Antibody Fv variants against Immunity protein 50

The target is bacterial Immunity protein 50, possibly a single domain of it: MKYIAQIIEFNEDLEFILKIKVRNEILEVFSSSIPSCIDLKKNYLIDLEATIFDNYLIEKIHYPHQIKQIDNSLRYEIIGYLKEGKIDVNGLIFEDDILNRDFFYLDNNTVKWTIDRINADFDDRD

The starting Fv, numbered sequentially along each chain, is: VH: QVQLVQSGAEVKKPGASVKVSCKASGYEFTDHLLNWVRQAPGQGLEWMGEIEPVFGLTYYDEKFQGRVTMTRDTSISTAYMELSRLRSDDTAVYYCARADEEDPVNFDYWGQGTTVTVSS VL: DIQMTQSPSFLSASVGDRVTITCRASQSNSYLFAWYQQKPEKAPKRLIYKASTLQSGVPSRFSGSGSGTEFTLTISSLQPEDFATYYCQQQLFDTYTFGQGTKLEIK

Computed backbone of the complex, before any changes:
Amino acid sequence: MKYIAQIIEFNEDLEFILKIKVRNEILEVFSSSIPSCIDLKKNYLIDLEATIFDNYLIEKIHYPHQIKQIDNSLRYEIIGYLKEGKIDVNGLIFEDDILNRDFFYLDNNTVKWTIDRINADFDDRD
Amino acid sequence: QVQLVQSGAEVKKPGASVKVSCKASGYEFTDHLLNWVRQAPGQGLEWMGEIEPVFGLTYYDEKFQGRVTMTRDTSISTAYMELSRLRSDDTAVYYCARADEEDPVNFDYWGQGTTVTVSS
Amino acid sequence: DIQMTQSPSFLSASVGDRVTITCRASQSNSYLFAWYQQKPEKAPKRLIYKASTLQSGVPSRFSGSGSGTEFTLTISSLQPEDFATYYCQQQLFDTYTFGQGTKLEIK
């Protein structure tokens, strides 16, 4: 899904990792398309995508919606509403075709979805 | 053949509410954000807000916050915009517009417009 | 809080003229710009998106350019059907902002 975001922190020692502000969330994300000249006052058009490498972990839950980073990792525990292959958490929408293909029985429920990282793709032409 | 067909013209008294509909066809309704834009007589375009059709998430321009409500019914591919506590300066043509899926900056298809007249 | 200023507000020109319409944003941002044409009593029509990409079916006499805070729409040889009002647009965060419009009239 595409969003407008600000880069609020980056560490030169962690080449592909930065913190962004999008909506009311601060997210630590992975990106292979980080702008060569980072401007902390600039708004960027980004594409956010959830990445799961191995174990697909999702279950029905009754709990308030949240997006929570797991320890000191890029992993996230997302508690949000699943509908039509998309999960909404506080106005951030993540999608995966697998959600509709393999987990249709969870459709129209609040789910806990564990992801390995959030990828951000920067569509900056400046 | 993307089409956005809006409900007919409305005449309202100050203090009333108006609800404008926008029926979409020719595409998958849930693939695109829908936006509402108004234009007062002889004036420019003024963005009011948008709705995300899967979850019904809404984002309103600050000047309309608290008076505007945007909803949708995905079963009939229809979006709605309701503006309450109408004033004479709410007299305008109201448009629905579809955001481009790949370039959300712009609106690739527009409804024909709905004239709303607010007079005492 | 980003403001858009479109200039000129009115432009009088003759068929065959080259005309240029400018939009300026108050801040430099990584946003995509669009340009719309609106004829009286009609809905706006998208001409240009991504600042310089021409919408399919729009004549090649229309072109867009610019980056940063300044964007232009150019009509290289004005035709009778081009007399209309033109609007620029950008998206800022979760809101959309239009320029105030340029009315292009026959001289």

Every structure and binding effect described here is a computational prediction, not a measurement.

The starting Fv serves as the working design, and the first substitution is heavy-chain F55Y in CDR-H2. The phenylalanine rests against target Y81, K83, K86, I87, D88 and I93. The predicted effect on binding is unfavorable. The variant cannot be placed reliably on the target, but the added hydroxyl may be costly to bury there.

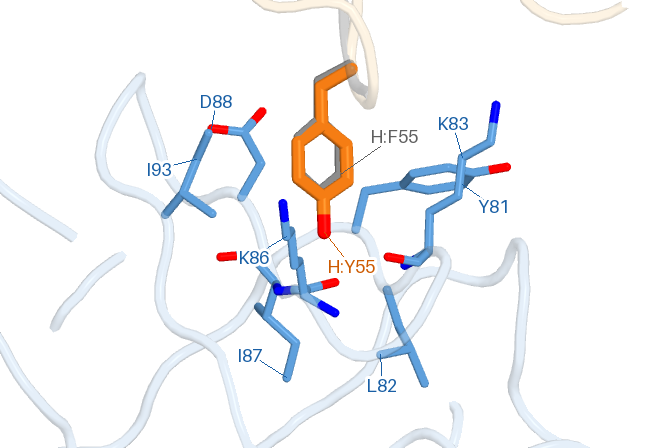
Heavy-chain F55Y laid onto the earlier pose, with the old side chain gray, the new one orange and target residues, including Y81, K83 and I93, blue. Here and below, any dashes link polar atoms that lie close in one sampled model; the discussion ignores those that don't recur across predictions.

Heavy-chain L57F changes a CDR-H2 leucine lying against target D88, G91 and I93. After this substitution, the binder is predicted to hold the target more loosely than the working design does. Its position is uncertain; a rigid ring is possibly too bulky for the leucine's place.

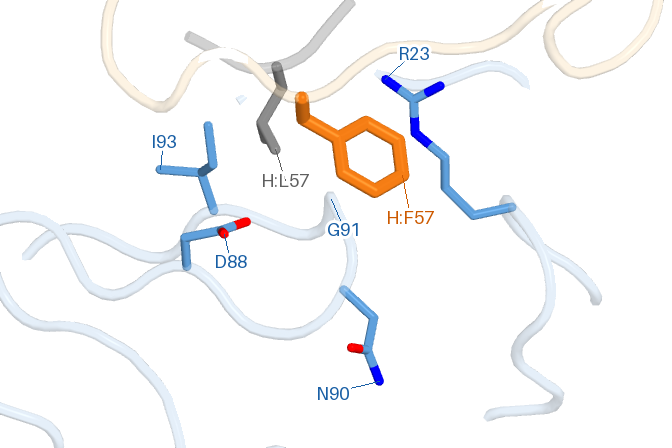
Heavy-chain L57F with target R23, D88, G91 and I93.

Heavy-chain F55H again replaces the ring that meets the target from Y81 to I93. With histidine introduced, the computed verdict is impaired binding. No dependable pose emerges. Histidine and tyrosine both add polarity, which suggests that an aromatic shape alone is not enough here.

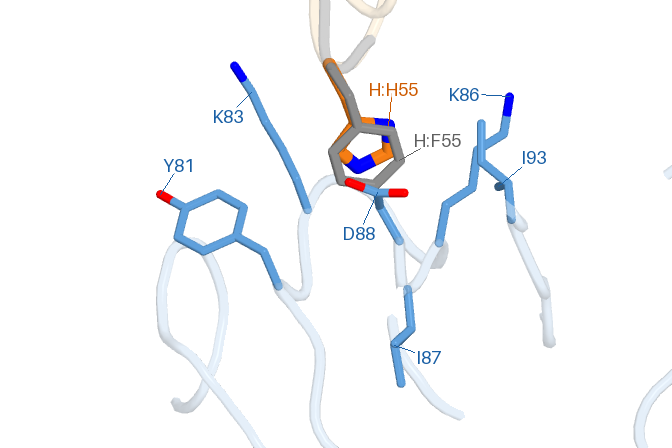
Heavy-chain F55H laid onto the earlier pose, with target Y81, K83, K86 and I93.

Light-chain L32D and L92K replace leucines in CDR-L1 and CDR-L3 that only graze target L45 and N43, respectively. The pair is predicted to compromise affinity, and the complex is poorly defined. Either new charge might lose water without finding a partner, but their effects cannot be separated.

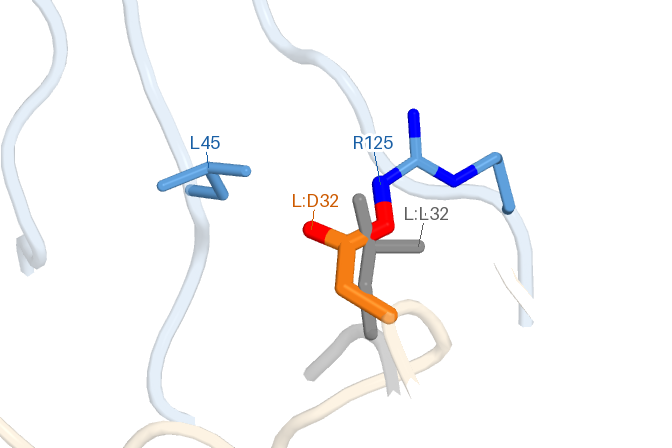
Light-chain L32D with target L45 and R125.

Light-chain S30Y and Y31F alter neighbors in CDR-L1, where the serine has no lasting target contact and the tyrosine leans on target N43. Relative to the working design, predicted binding is worse. Without a trustworthy pose, it is unclear whether the added bulk or the lost tyrosine hydroxyl matters.

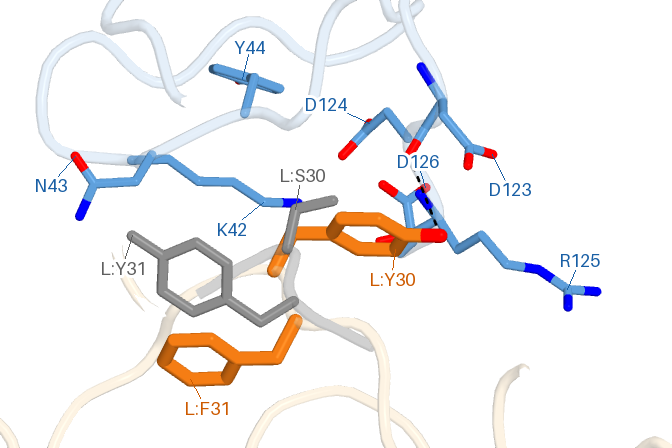
Light-chain S30Y and Y31F with target K42 to Y44 and D123 to D126.

The next design combines heavy-chain L57F with light-chain S30Q. The leucine contacts target D88, G91 and I93, while the serine has no regular partner. Benchmarked against the working design, it ranks lower for predicted binding and has no settled pose. The phenylalanine is already unfavorable alone, so this says little about the glutamine.

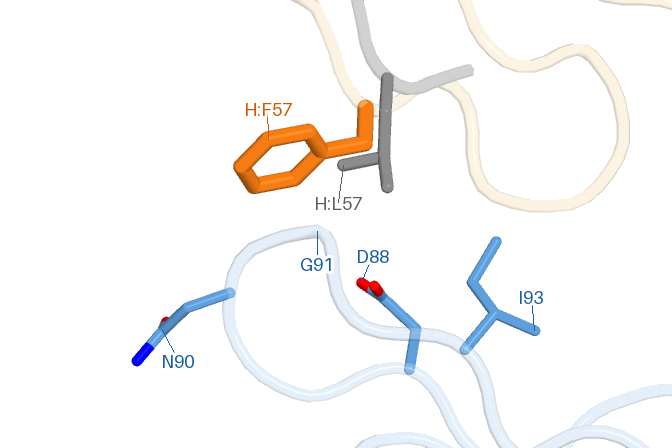
Heavy-chain L57F with target D88, N90, G91 and I93.

Light-chain D94E lengthens a CDR-L3 acidic side chain that just reaches target R23. The computed effect on binding is unfavorable. No reliable contacts are available to explain why, although keeping the charge is evidently not sufficient.

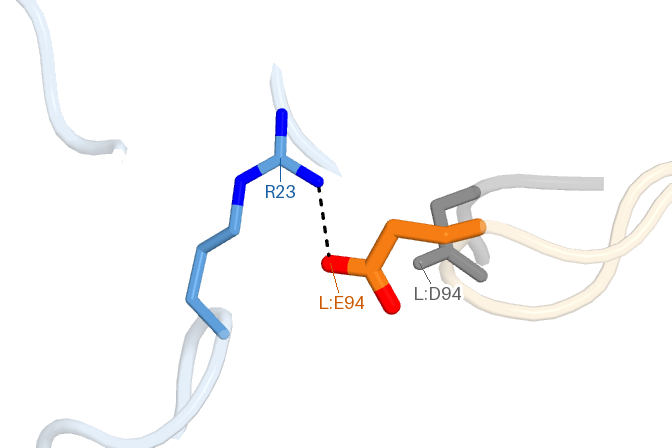
Light-chain D94E with target R23.

Heavy-chain L57Q puts an amide where leucine meets target D88, G91 and I93. The resulting binder is expected to grip the target less tightly than the working design. Its placement is unresolved, but glutamine may give up nonpolar contact and gain nothing in exchange.

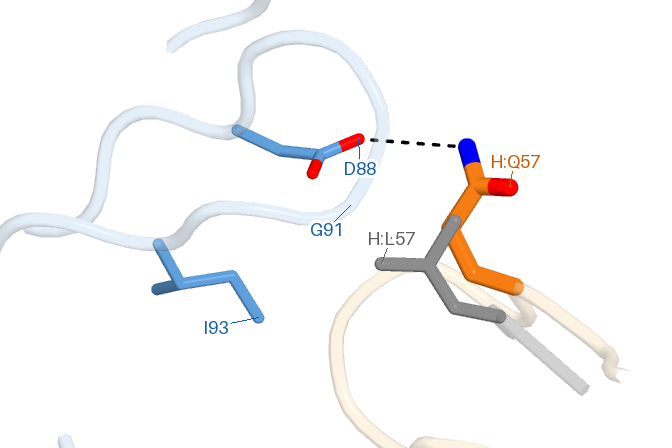
Heavy-chain L57Q with target D88, G91 and I93.

Light-chain L32Y swaps the leucine that brushes target L45 for a large ring. The modelled verdict for binding is impairment. Crowding is a possible cause, though there is no credible pose to confirm it.

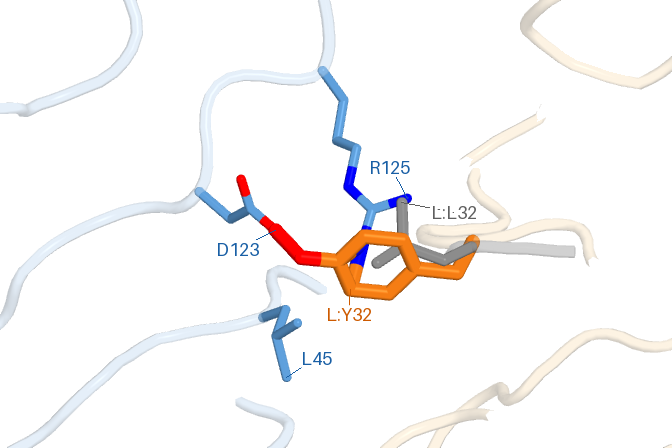
Light-chain L32Y with target L45, D123 and R125.

Heavy-chain V54L extends a CDR-H2 valine that sits against target K83 and K86. The substitution greatly boosts predicted affinity and enters the working design. Leucine keeps both lysine contacts and also reaches target E84, probably covering more of the hydrocarbon stems of these charged residues. That appears to outweigh the loss of a hydrogen bond from heavy-chain Y59 to the backbone of target G91.

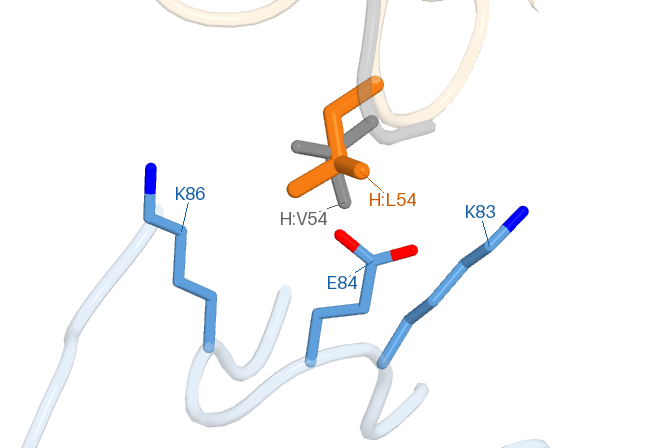
Heavy-chain V54L with target K83, E84 and K86.

Heavy-chain D103Y comes together with light-chain Y31N. The CDR-H3 aspartate has no consistent target contact, whereas the light-chain tyrosine now lies along target K42 to L45 and hydrogen bonds to the backbone of N43, Y44 and L45. Compared with the working design, predicted binding is better, and both substitutions are carried forward. Heavy-chain Y103 contacts target L45 and D123, hydrogen bonding to the latter, while light-chain N31 only skims target D124. One tyrosine may be taking over from the other at target L45, but neither substitution can be credited alone.

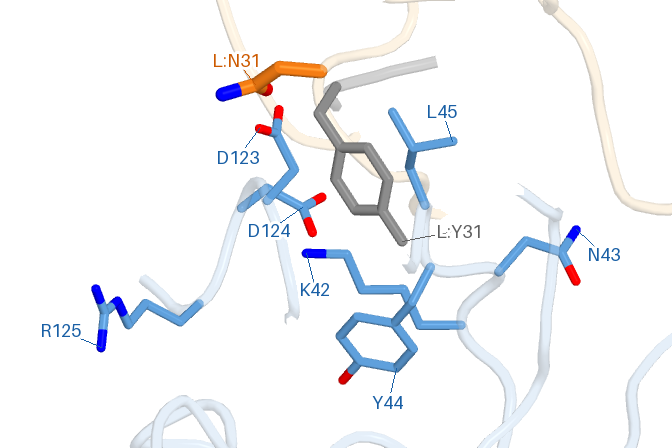
Light-chain Y31N with target K42 to L45 and D123 to R125.

Heavy-chain F55W and E102Q change the ring lying on target Y81, K83, K86, D88 and I93, and a CDR-H3 glutamate whose backbone hydrogen bonds to target K2. This design ranks far below the working design for computed binding. The binder adopts a different pose, with the tryptophan on target L45 and R125 and the glutamine on target I4. Tryptophan may be too large for the original site, though the lost charge could also contribute.

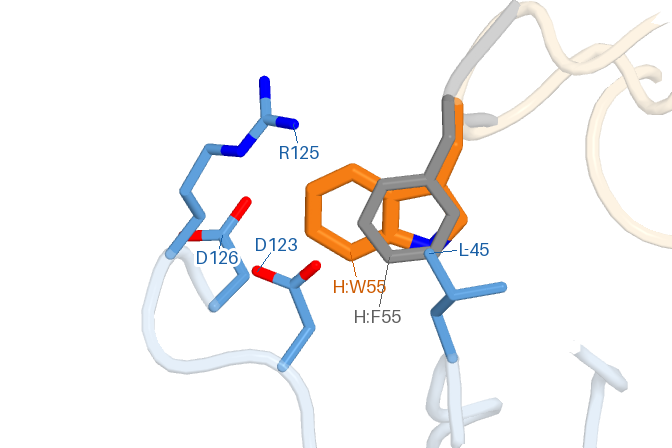
Heavy-chain F55W with target L45, D123, R125 and D126, the old binder laid onto the new pose.

Light-chain L92S shrinks the leucine that lightly touches target N43. The predicted effect on binding is favorable, and the serine joins the working design. It makes only glancing contact with target I4 and N43, but its surroundings change. Light-chain F93 gains target I4, light-chain S30 meets target K42, and light-chain K50 forms a salt bridge with target D123, while light-chain L32 leaves target L45. A small, uncharged residue plausibly lets the loops settle better, which the long lysine tried earlier might not.

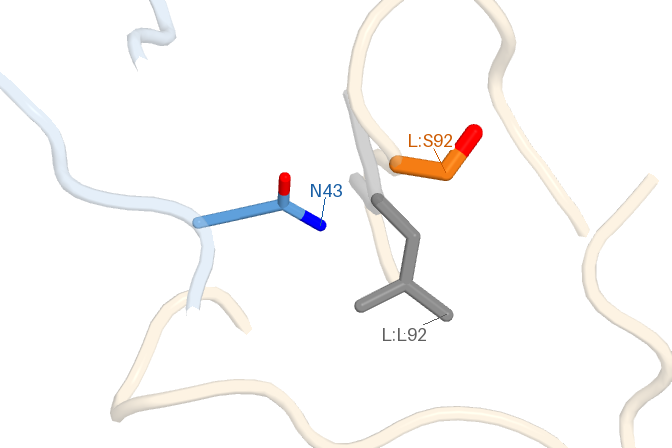
Light-chain L92S with target N43.

Heavy-chain F55N and light-chain L32V shorten the phenylalanine on the target's Y81 to I93 patch and the leucine now resting on target N43. Afterward, the modelled hold on the target is far looser than that of the working design, and no clear pose is found. Losing the broad ring contact is a likely cause, but the valine is not tested separately.

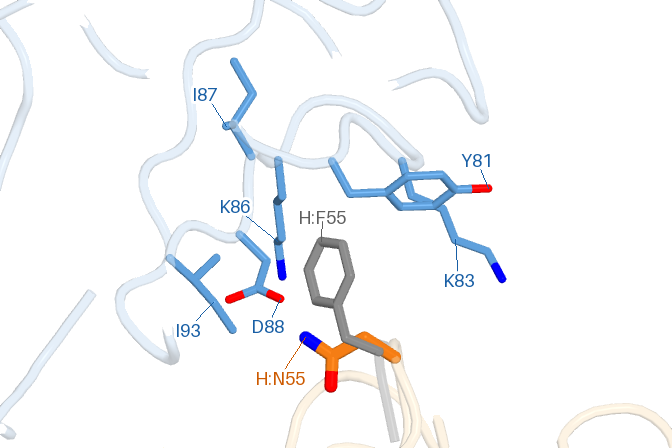
Heavy-chain F55N laid onto the earlier pose, with target Y81, K83, K86 and I93.

Heavy-chain E52D removes one methylene from a CDR-H2 glutamate that presses on target I93. The predicted verdict is a large impairment of binding. Aspartate scarcely reaches that isoleucine, heavy-chain L57 loses target G91 and I93, and light-chain S30 loses target K42. A new backbone hydrogen bond between light-chain S30 and target N43 does not compensate, nor does contact between light-chain L32 and target L45. Glutamate's length seems to keep CDR-H2 seated.

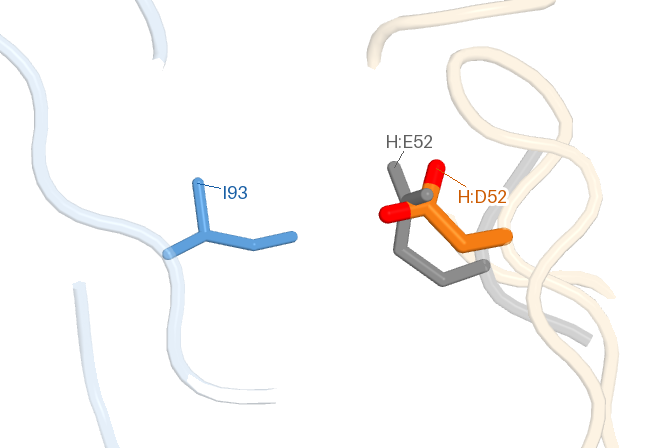
Heavy-chain E52D with target I93.

Heavy-chain L57R places a positive charge where leucine touches target D88, G91 and I93. The substitution leaves predicted affinity about the same, and the working design keeps leucine. Arginine forms a salt bridge with target D88 and lies against target N90 and G91. This may offset its loss of target I93, along with lost light-chain contacts to target V22, K42 and D123.

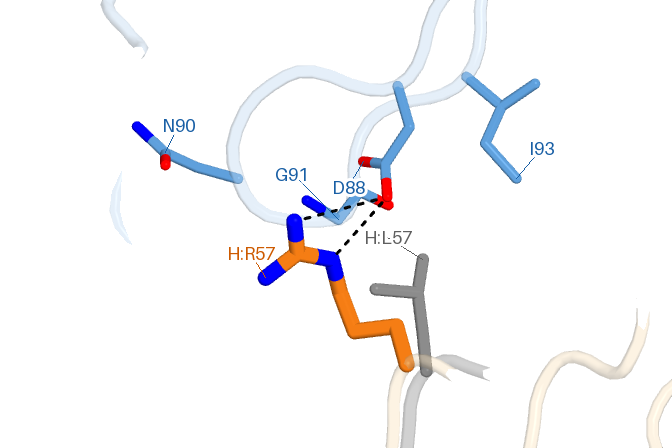
Heavy-chain L57R with target D88, N90, G91 and I93.

Heavy-chain Y59S and light-chain L32I replace a CDR-H2 tyrosine lying on target R23 and the leucine beside target N43. Set against the working design, computed binding is worse. The serine has no persistent contact, while the isoleucine meets target I4 and L45. Light-chain S30 gains contacts with target N43 and D124, and light-chain D94 forms a salt bridge with target R23, but light-chain F93 loses target A5, K21 and V22. The lost aromatic packing may outweigh the gains, though either substitution could be responsible.

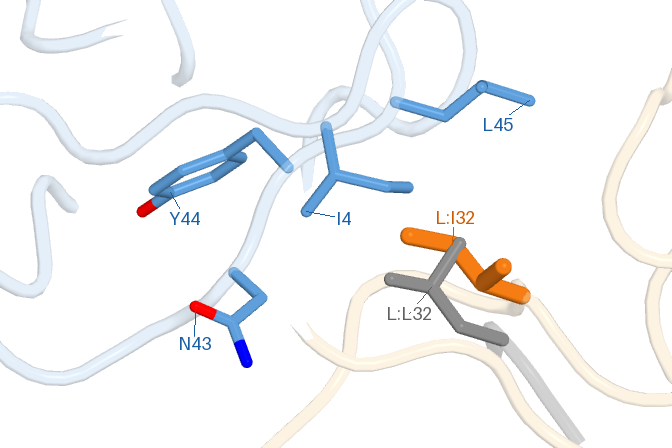
Light-chain L32I with target I4, N43, Y44 and L45.

The best design overall carries heavy-chain V54L and D103Y with light-chain Y31N and L92S. It has a confidently modelled interface and is predicted to bind far better than the start. Its sequence is: VH: QVQLVQSGAEVKKPGASVKVSCKASGYEFTDHLLNWVRQAPGQGLEWMGEIEPLFGLTYYDEKFQGRVTMTRDTSISTAYMELSRLRSDDTAVYYCARADEEYPVNFDYWGQGTTVTVSS VL: DIQMTQSPSFLSASVGDRVTITCRASQSNSNLFAWYQQKPEKAPKRLIYKASTLQSGVPSRFSGSGSGTEFTLTISSLQPEDFATYYCQQQSFDTYTFGQGTKLEIK

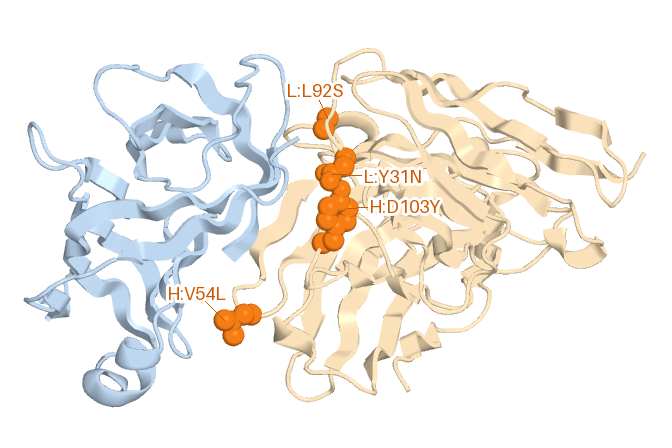
The final complex, with the target pale blue, the binder pale orange and side chains that differ from the start as orange spheres.

Against this target, the predictions favor a closely fitted CDR-H2 on the surface from target Y81 to I93. That means leucine at heavy-chain 54, phenylalanine at 55 and the full reach of glutamate at 52. Heavy-chain 57 takes leucine, or about equally an arginine paired with target D88. In the best design, target R23 is held by heavy-chain Y59, a salt bridge from heavy-chain E50, and light-chain F93, whose ring also covers target I4 to Q6, K21 and V22.

Elsewhere, the predictions favor a tyrosine at heavy-chain 103 against target L45 in combination with asparagine at light-chain 31, and a small serine at light-chain 92. They argue against polar rings at heavy-chain 55, a shorter acid at heavy-chain 52, phenylalanine or glutamine at heavy-chain 57, tyrosine at light-chain 32 and glutamate at light-chain 94. Tryptophan and asparagine at heavy-chain 55 also look worth avoiding, although each is seen only alongside a second substitution.